Substitutions in a Nanobody Modelled Against a Ray-Finned Fish C-type Lectin Domain Protein

The target is a C-type lectin domain-containing protein from Actinopterygii, the ray-finned fishes, and the chain modelled here may be one domain of it. The binder is a nanobody of 112 residues. Both the structures and the binding effects described below are computed, the effects by scoring modelled interfaces, and nothing has been measured. Residues are numbered sequentially along each chain, not by an antibody scheme.

Target sequence: YRESPCPDGYIAWYLNCYKLVEELATWNDAQDACKKQGGNLASIDMSYDQAFVAGVVLQGKADAWIGLRRMVDGSYSWSDGWPVFFTQWGPGEPTNHRQEGCVSMHASKWFHGTWNDTKSGVHQEPELHRKSPHLDRPYQRPKL

Starting nanobody sequence: EVQLVESGGGLVQAGGSLRLSCVASGIDSNVDFMAWYRQPPGNERDWVATIVEPYIVYADSVKGRFTVSRDNAKNTLYLQMNSLEPEDTATYYCWDILRPIWGQGTLVTVSS

Structure prediction before any mutation:
């Protein structure tokens, strides 16, 4: 049996590795810590990835940081540079009150995992980390 | 349109077992990304288990007693419930994560 392609504590999903880190941190501290370990706060690429992250990794345990952040020009960008194809904003989100809005996946017993922008710099949450051993992912989707 | 129909609920004594079924029907329906929830009388729905192939995850309260399985040929999701306790009394729902859509529910009553 070969070793898992993911480090201990990470869950494999297609070409990526995901982990919920329950230690609280600000968005910036979480992203910095993950970068030192060779990853980023998680990007959510498509609807199937949302279902996996919300349902298998987060499991409604708490609101948790994802890698989406509002930039100074008002646009939202994934911290790992992945294109923003898919979004799952909650009702009335994003509010756009701040130029550097940090985005979290909302905990729900329903596992909706909708996204909210929140106050940057002071708010602390658990974090969804992703490592991508293959920087360029092929376009492979779950079977429909 | 996609529909989910739960069945297999009923009255059972504590320590007993039941097997619930959730049949998905409709064009392009499948049971690859599903969850089981339950709603105890007078309470909110609680998560029971999730399947996102190949992963199956259980709530702590049911680990070791409940097992999720599928029969893709029948487009059916199962919940095998063993060692039932009175606290397992609830209406059980299956949920298609990607639609999303709920089933109508099936009642399980566990008597002491």
């Amino acid at each position: 049996y070969r070793e898992s392609p993911c480090p201990d504590g990470y869950i494999a999903w297609y070409l990526n590795c995901y982990k919920l880190v329950e230690e609280l941190a600000t968005w910036n501290d979480a992203q910095d810590a993950c970068k030192k370990q060779g990853g980023n706060l998680a990007s959510i690429d498509m609807s199937y990835d949302q279902a996996f992250v919300a349902g298998v990794v987060l499991q409604g345990k708490a609101d948790a940081w994802i890698g989406l952040r509002r930039m100074v020009d008002g646009s939202y960008s994934w911290s790992d540079g992945w294109p923003v194809f898919f979004t799952q904003w909650g009702p009335g989100e994003p509010t756009n009150h701040r130029q550097e809005g940090c985005v979290s996946m909302h905990a729900s017993k329903w596992f909706h995992g909708t996204w909210n922008d929140t106050k940057s710099g002071v708010h602390q949450e658990p974090e969804l980390h992703r490592k991508s051993p293959h920087l360029d992912r092929p376009y492979q989707r779950p079977k429909l | 349109e996609v529909q989910l129909v739960e069945s297999g609920g009923g009255l059972v004594q504590a320590g007993g077992s039941l097997r619930l079924s959730c049949v998905a029907s409709g064009i392009d329906s499948n049971v690859d990304f599903m969850a089981w929830y339950r709603q105890p009388p007078g309470n909110e729905r609680d998560w029971v288990a999730t399947i996102v192939e190949p992963y199956i995850v259980y709530a702590d309260s049911v680990k070791g007693r409940f097992t999720v399985s599928r029969d893709n040929a029948k487009n059916t999701l199962y919940l095998q419930m063993n060692s039932l306790e009175p606290e397992d009394t609830a209406t059980y729902y299956c949920w298609d994560i990607l639609r999303p859509i709920w089933g109508q529910g099936t009642l399980v009553t566990v008597s002491s």

In the starting model, the nanobody's CDR2 lies along a target helix and the strand beside it. Its Val52 packs on target Trp13, Phe52 and Val56, and its Tyr55 packs on target Ile11, Phe52 and Val56 while hydrogen-bonding to the backbone of Ala12. Phe33 in CDR1 covers target Trp13 and Tyr48, and CDR3 adds Ile97 on Ala51 and Leu98 on Tyr48. The nanobody framework meets a target loop: Tyr37 and Arg45 pack on Trp110, and Glu44 forms a salt bridge with Lys109. Each step below is compared with the parent sequence, meaning the best design so far.

1. The first step combines D32E and F33Y in CDR1 with V52T and Y55F in CDR2. Asp32 has no steady target contact, whereas Phe33, Val52 and Tyr55 make the contacts just described. The set is predicted to be highly damaging, and the parent sequence stays as it was. The model gives no reliable placement for the variant, so no new contacts can be read. Threonine is more polar than valine and may suit target Trp13, Phe52 and Val56 less well, but nothing here separates the four substitutions.

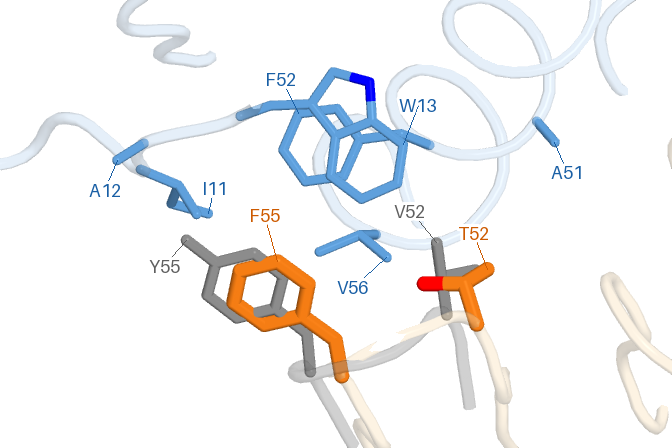
Close-up of Y55F and V52T, with the old side chains in gray, the new ones in orange, and target residues Ile11, Ala12, Trp13, Ala51, Phe52 and Val56 in blue. Dashes in these pictures mark polar contacts in a single prediction; some don't hold up in repeat predictions, and the text doesn't count them.

2. N30V changes a CDR1 residue that has no steady contact with the target. It is predicted to be tolerated, scoring about level with the parent sequence, and is not carried forward. Val30 also stays clear of the target. Elsewhere, the nanobody's Asp46 gains a salt bridge with target Lys109, while Tyr37 loses its packing on Trp110 and Phe111, and Trp95 its packing on Phe111. These gains and losses may roughly offset one another.

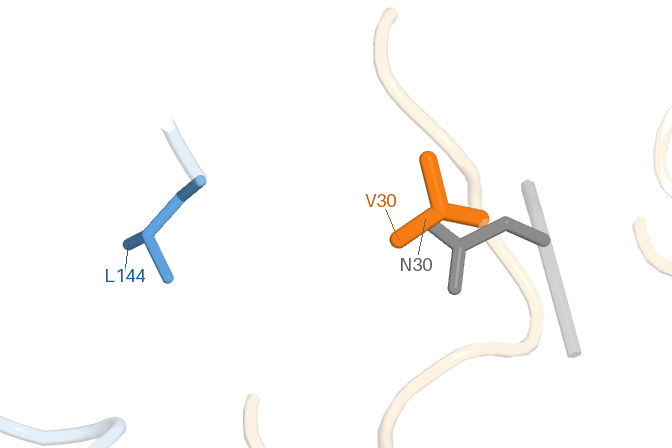
Close-up of N30V, with target residue Leu144 drawn.

3. The next set joins N30L, T50M, Y55R and L98Y. In the parent sequence Asn30 is free of the target, Thr50 packs on target Gly55, Tyr55 sits among Ile11, Phe52 and Val56 with its hydrogen bond to the Ala12 backbone, and Leu98 packs on Tyr48. Together the four are expected to hurt binding severely, so the parent sequence is kept. The interface is again not modelled with confidence, and the contacts cannot say which substitution is responsible.

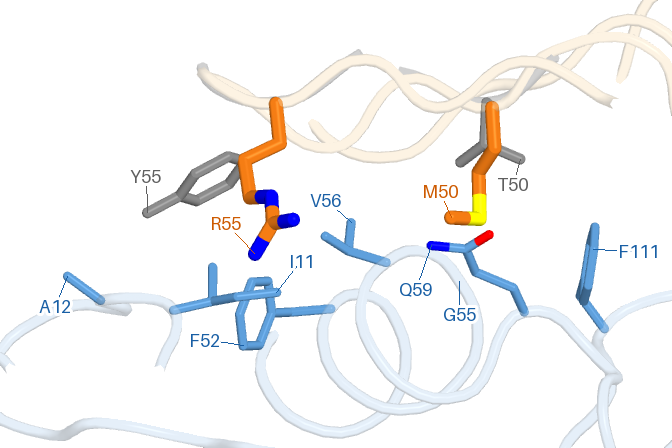
Close-up of Y55R and T50M laid onto the earlier design's pose, with target residues Ile11, Ala12, Phe52, Gly55, Val56, Gln59 and Phe111 drawn.

4. V52M acts alone at the CDR2 position that packs on target Trp13, Phe52 and Val56. Binding is predicted to be essentially unchanged, and valine remains in the parent sequence. Met52 keeps all three contacts and adds Ala51. Around it, Tyr37 moves from Trp110 and Phe111 to His112, Trp47 reaches Gln59, Thr50 hydrogen-bonds to the Gly55 backbone, and Phe33 loses Trp13. The likely reason for the tolerance is that methionine, though larger, is also nonpolar.

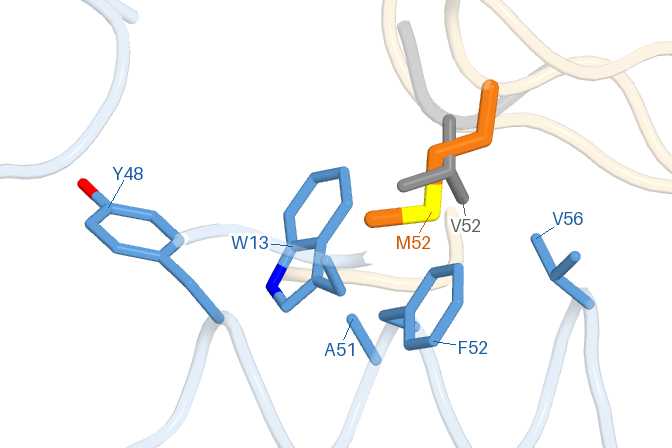
Close-up of V52M, with target residues Trp13, Tyr48, Ala51, Phe52 and Val56 drawn.

5. Y55F, part of the first set, is now tried by itself. It removes the hydroxyl from a side chain that packs on target Ile11, Phe52 and Val56 and hydrogen-bonds to the backbone of Ala12. The variant is expected to be a weaker binder, and tyrosine is retained. Phe55 keeps the packing and adds Trp13, but the hydrogen bond is gone, which may explain part of the loss. Tyr37 and Trp95 also lose framework-side contacts, although the same losses accompany N30V at no clear cost.

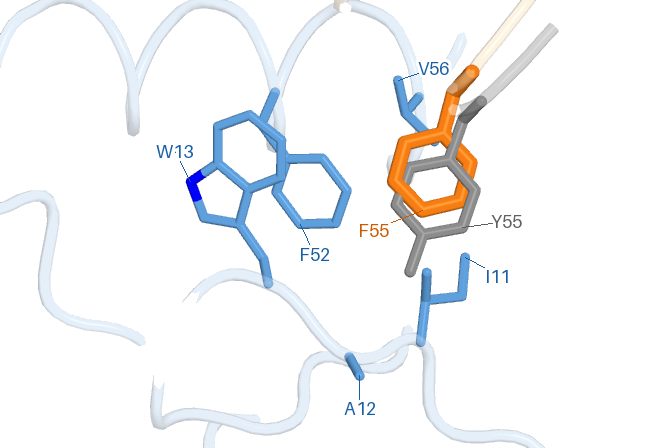
Close-up of Y55F, with target residues Ile11, Ala12, Trp13, Phe52 and Val56 drawn.

6. I97K places a lysine in CDR3 where isoleucine packs on target Ala51. This single substitution is predicted to impair binding strongly, and it is not adopted. No dependable placement is modelled for Lys97. A plausible reason is that a charged side chain is a poor match for the small, nonpolar alanine that isoleucine covers.

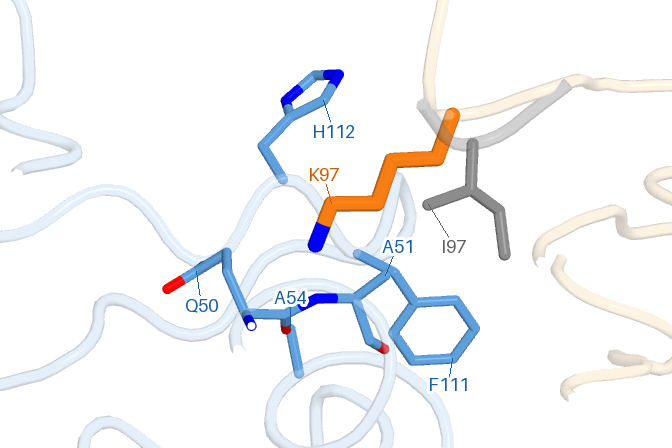
Close-up of I97K laid onto the earlier design's pose, with target residues Gln50, Ala51, Ala54, Phe111 and His112 drawn.

7. P54E replaces a CDR2 proline that has no steady target contact. It is predicted to be advantageous, and the variant becomes the new parent sequence. Glu54 does not touch the target either. The change appears next door, where Glu53 now packs on target Trp13 and Tyr14 and hydrogen-bonds to Tyr14, while Tyr37 and Trp95 lose Phe111. The benefit therefore seems indirect, perhaps through Glu53, though the contacts do not show how residue 54 brings it about.

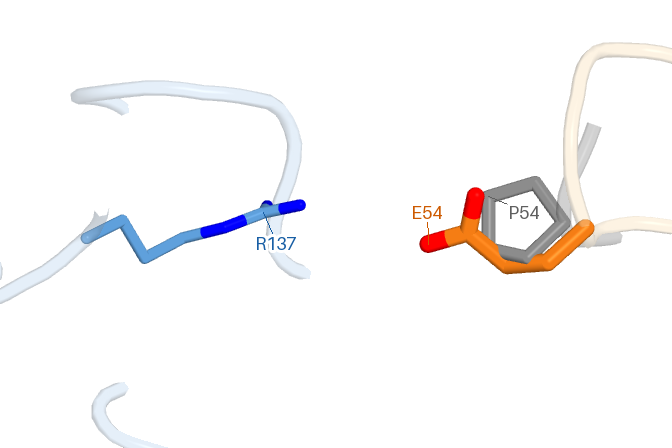
Close-up of P54E, with target residue Arg137 drawn.

8. Four substitutions are now made in the P54E parent: F33Y, E53L, I97L and P100F. There, Phe33 packs on target Trp13, Tyr48, Ala51 and Pro142, Glu53 holds its contacts with Trp13 and Tyr14, Ile97 packs on Ala51, and Pro100 is free of the target. The combination is predicted to improve binding and is carried forward as the parent sequence. Tyr33 gives up only Pro142, and Leu53 keeps Trp13 but loses Tyr14. Leu97 adds Gly55, Phe100 packs on Gln88 and Thr114, Tyr37 packs on and hydrogen-bonds to His112, and Trp47 packs on Gln59. The added nonpolar surface at 97 and 100 may help, but no single substitution can take the credit.

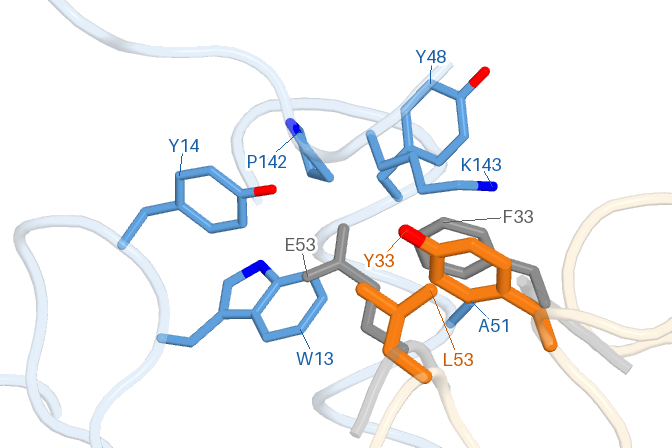
Close-up of F33Y and E53L, with target residues Trp13, Tyr14, Tyr48, Ala51, Pro142 and Lys143 drawn.

9. L97R returns to the CDR3 position that now packs on target Ala51 and Gly55. It is expected to be a much weaker binder than the parent sequence, which is kept. Arg97 still packs on Gly55 and gains a hydrogen bond to His112, but it no longer covers Ala51. The new polar contact apparently does not repay the cost of putting a charge here, in line with the result for lysine.

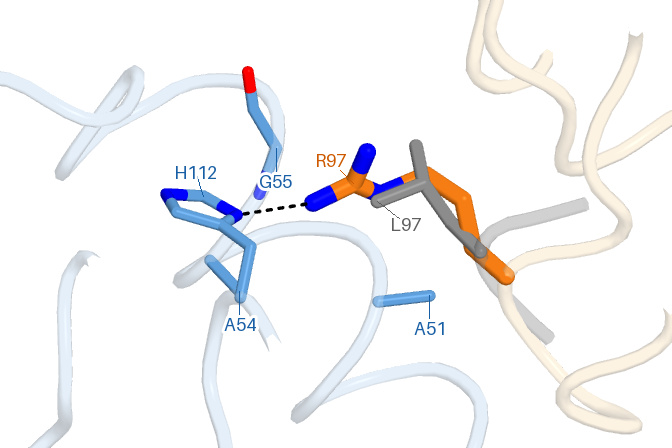
Close-up of L97R, with target residues Ala51, Ala54, Gly55 and His112 drawn.

10. V52D, Y55N, V57I and F100L are made together. In the parent sequence Val52 packs on target Trp13 and Val56, Tyr55 on Ile11, Trp13, Phe52 and Val56 with its hydrogen bond to the Ala12 backbone, Val57 on Val56 and Gln59, and Phe100 on Gln88 and Thr114. The set is predicted to be severely damaging and is set aside. No trustworthy pose emerges. Aspartate would put a charge where valine meets nonpolar surface, a likely contributor that remains unproven in a set of four.

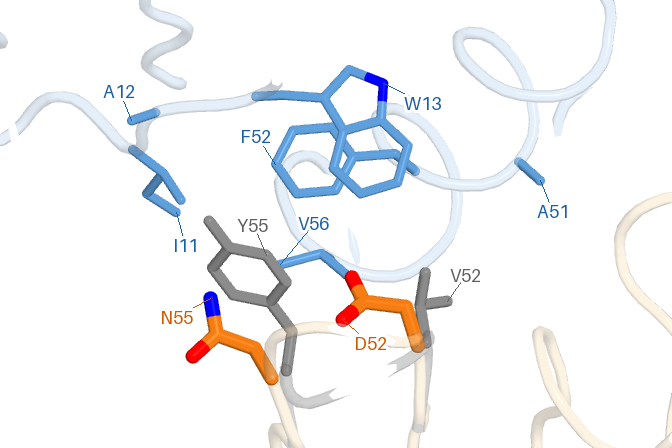
Close-up of Y55N and V52D laid onto the earlier design's pose, with target residues Ile11, Ala12, Trp13, Ala51, Phe52 and Val56 drawn.

11. Y55F is repeated in the present parent sequence, where Tyr55 has the same packing and hydrogen bond as in the previous step. This time it is predicted to be tolerated, with no real change, and tyrosine stays. Phe55 keeps all four packing contacts and loses only the hydrogen bond to the Ala12 backbone. The aromatic ring thus seems to matter more than the hydroxyl in this setting, although the same substitution is predicted to be costly in the starting design.

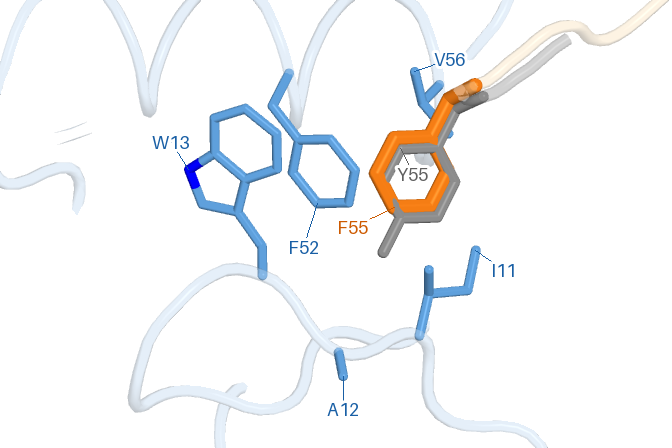
Close-up of Y55F, with target residues Ile11, Ala12, Trp13, Phe52 and Val56 drawn.

12. Y33I removes the aromatic ring from the CDR1 residue that packs on target Trp13, Tyr48 and Ala51. Binding is expected to be hurt badly, and the parent sequence is unchanged. Ile33 reaches only Tyr48. Tyr37 also loses its hydrogen bond to His112, and Leu97 its packing on Gly55. Isoleucine is smaller and not aromatic, which probably leaves Trp13 and Ala51 poorly covered.

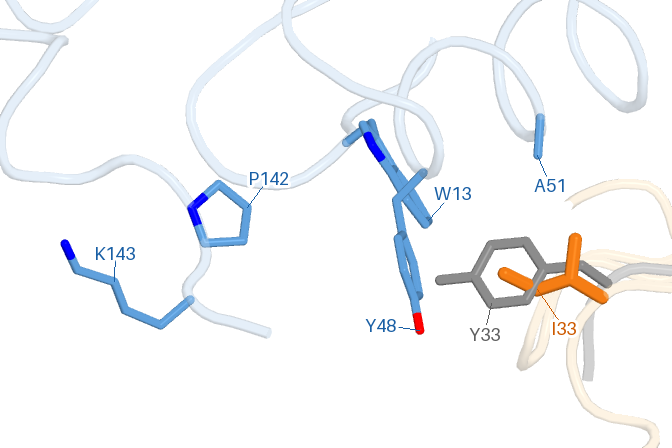
Close-up of Y33I, with target residues Trp13, Tyr48, Ala51, Pro142 and Lys143 drawn.

13. This step combines Y33W, Y55G, L97N and L98F. Tyr33 and Tyr55 make their usual contacts, Leu97 packs on target Ala51 and Gly55, and Leu98 packs on Ser47 and Tyr48. The set is predicted to impair binding drastically, so none of it is kept. The variant has no confidently modelled interface. Glycine at 55 removes an entire side chain from a well-packed position, which may contribute, but the four effects cannot be separated.

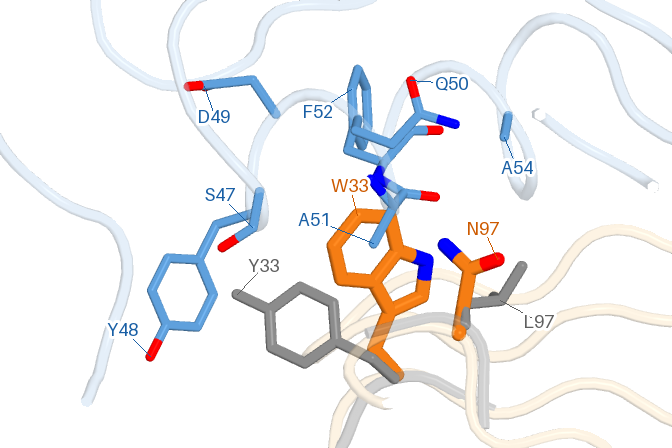
Close-up of Y33W and L97N laid onto the earlier design's pose, with target residues Ser47, Tyr48, Asp49, Gln50, Ala51, Phe52 and Ala54 drawn.

14. D32N, Y33S, T50L and Y55R are combined. Asp32 is free of the target, Tyr33 and Tyr55 pack as before, and Thr50 packs on target Gly55 and hydrogen-bonds to its backbone. The prediction is neutral, about level with the parent sequence, which remains in place. The binder shifts on the target. Ser33 makes only slight contact with Ala51, Leu50 packs on Gly55 and Phe111, and Arg55 keeps the hydrogen bond to the Ala12 backbone with packing on Phe52 and Val56. Tyr37 exchanges His112 for Trp110 and the Lys109 backbone, the backbone of Arg45 hydrogen-bonds to Lys109, and Trp47 loses Gln59. The new framework contacts may offset what CDR1 gives up.

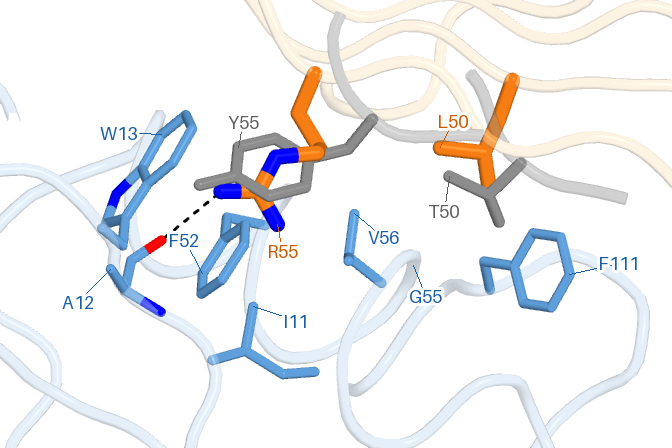
Close-up of Y55R and T50L, with target residues Ile11, Ala12, Trp13, Phe52, Gly55, Val56 and Phe111 drawn.

15. Y33F, V52I, Y55F and L98E alter four contact residues: Tyr33, Val52 on target Trp13 and Val56, Tyr55, and Leu98 on Ser47 and Tyr48. The combination is expected to be a far weaker binder and is not retained. Phe33 loses Trp13 but gains Leu144, which Leu53 also reaches. Ile52 packs on Trp13, Ala51, Phe52 and Val56, and Phe55 keeps Ile11, Phe52 and Val56. Glu98 has only marginal contact with Ser47 and Tyr48. Replacing a nonpolar leucine with a charged side chain is a reasonable suspect, but it is not isolated.

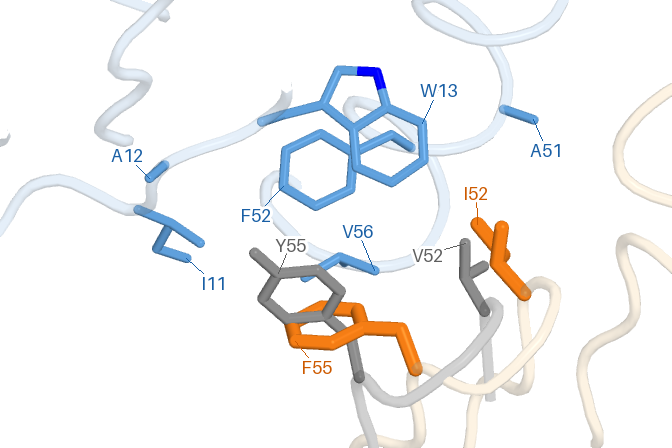
Close-up of Y55F and V52I, with target residues Ile11, Ala12, Trp13, Ala51, Phe52 and Val56 drawn.

16. Y33F is made alone, removing the hydroxyl from the residue that packs on target Trp13, Tyr48 and Ala51. It is predicted to be tolerated, with binding about the same, and tyrosine is kept. Phe33 holds all three contacts, which suggests that the ring does the work and the hydroxyl adds little.

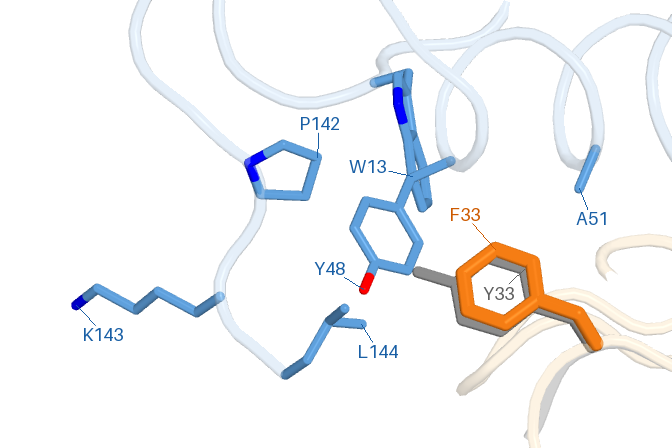
Close-up of Y33F, with target residues Trp13, Tyr48, Ala51, Pro142, Lys143 and Leu144 drawn.

The best design overall is the one reached at step 8, which carries P54E, F33Y, E53L, I97L and P100F. It is predicted to be a far stronger binder than the starting design, and its modelled interface is moderately confident.

Final nanobody sequence: EVQLVESGGGLVQAGGSLRLSCVASGIDSNVDYMAWYRQPPGNERDWVATIVLEYIVYADSVKGRFTVSRDNAKNTLYLQMNSLEPEDTATYYCWDLLRFIWGQGTLVTVSS

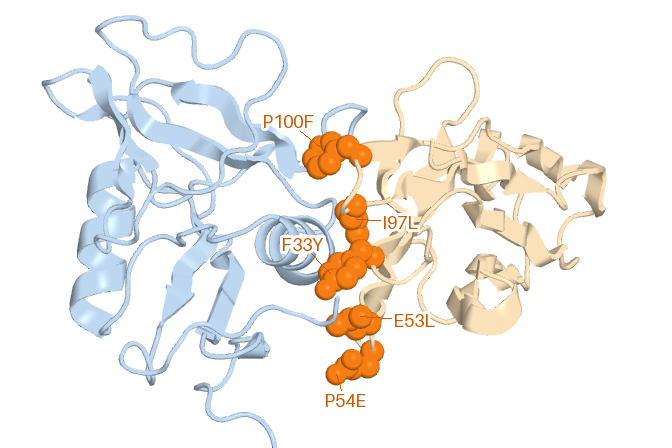
The whole final complex, with the target in pale blue, the binder in pale orange, and the side chains that differ from the start as orange spheres.

What this target wants, as far as the predictions go, is a mostly nonpolar binder surface laid over Ile11, Trp13, Tyr48, Ala51, Phe52 and Val56. They favor an aromatic side chain at binder position 33: tyrosine and phenylalanine score alike, isoleucine is strongly disfavored, and serine passes only in a set that shifts the pose. Position 55 also favors an aromatic ring. The value of its hydroxyl depends on the surrounding sequence, and arginine there is tolerated in one set but not in another.

Position 97 gives the clearest warning. It favors isoleucine or leucine against Ala51, and both lysine and arginine are strongly disfavored on their own. Position 52 accepts valine or methionine, while threonine, aspartate and isoleucine appear only in sets that fail. Leucine is the safest choice at 98, since tyrosine, phenylalanine and glutamate likewise appear only in failing sets.

Glutamate at 54 is favored by itself, without touching the target. Leucine at 53 and phenylalanine at 100 come with a favorable set, so their separate worth is unknown. The main thing to avoid is a charge facing Ala51. Large changes at several contact positions at once are also risky, because most such sets are predicted to fail and do not reveal which substitution is to blame.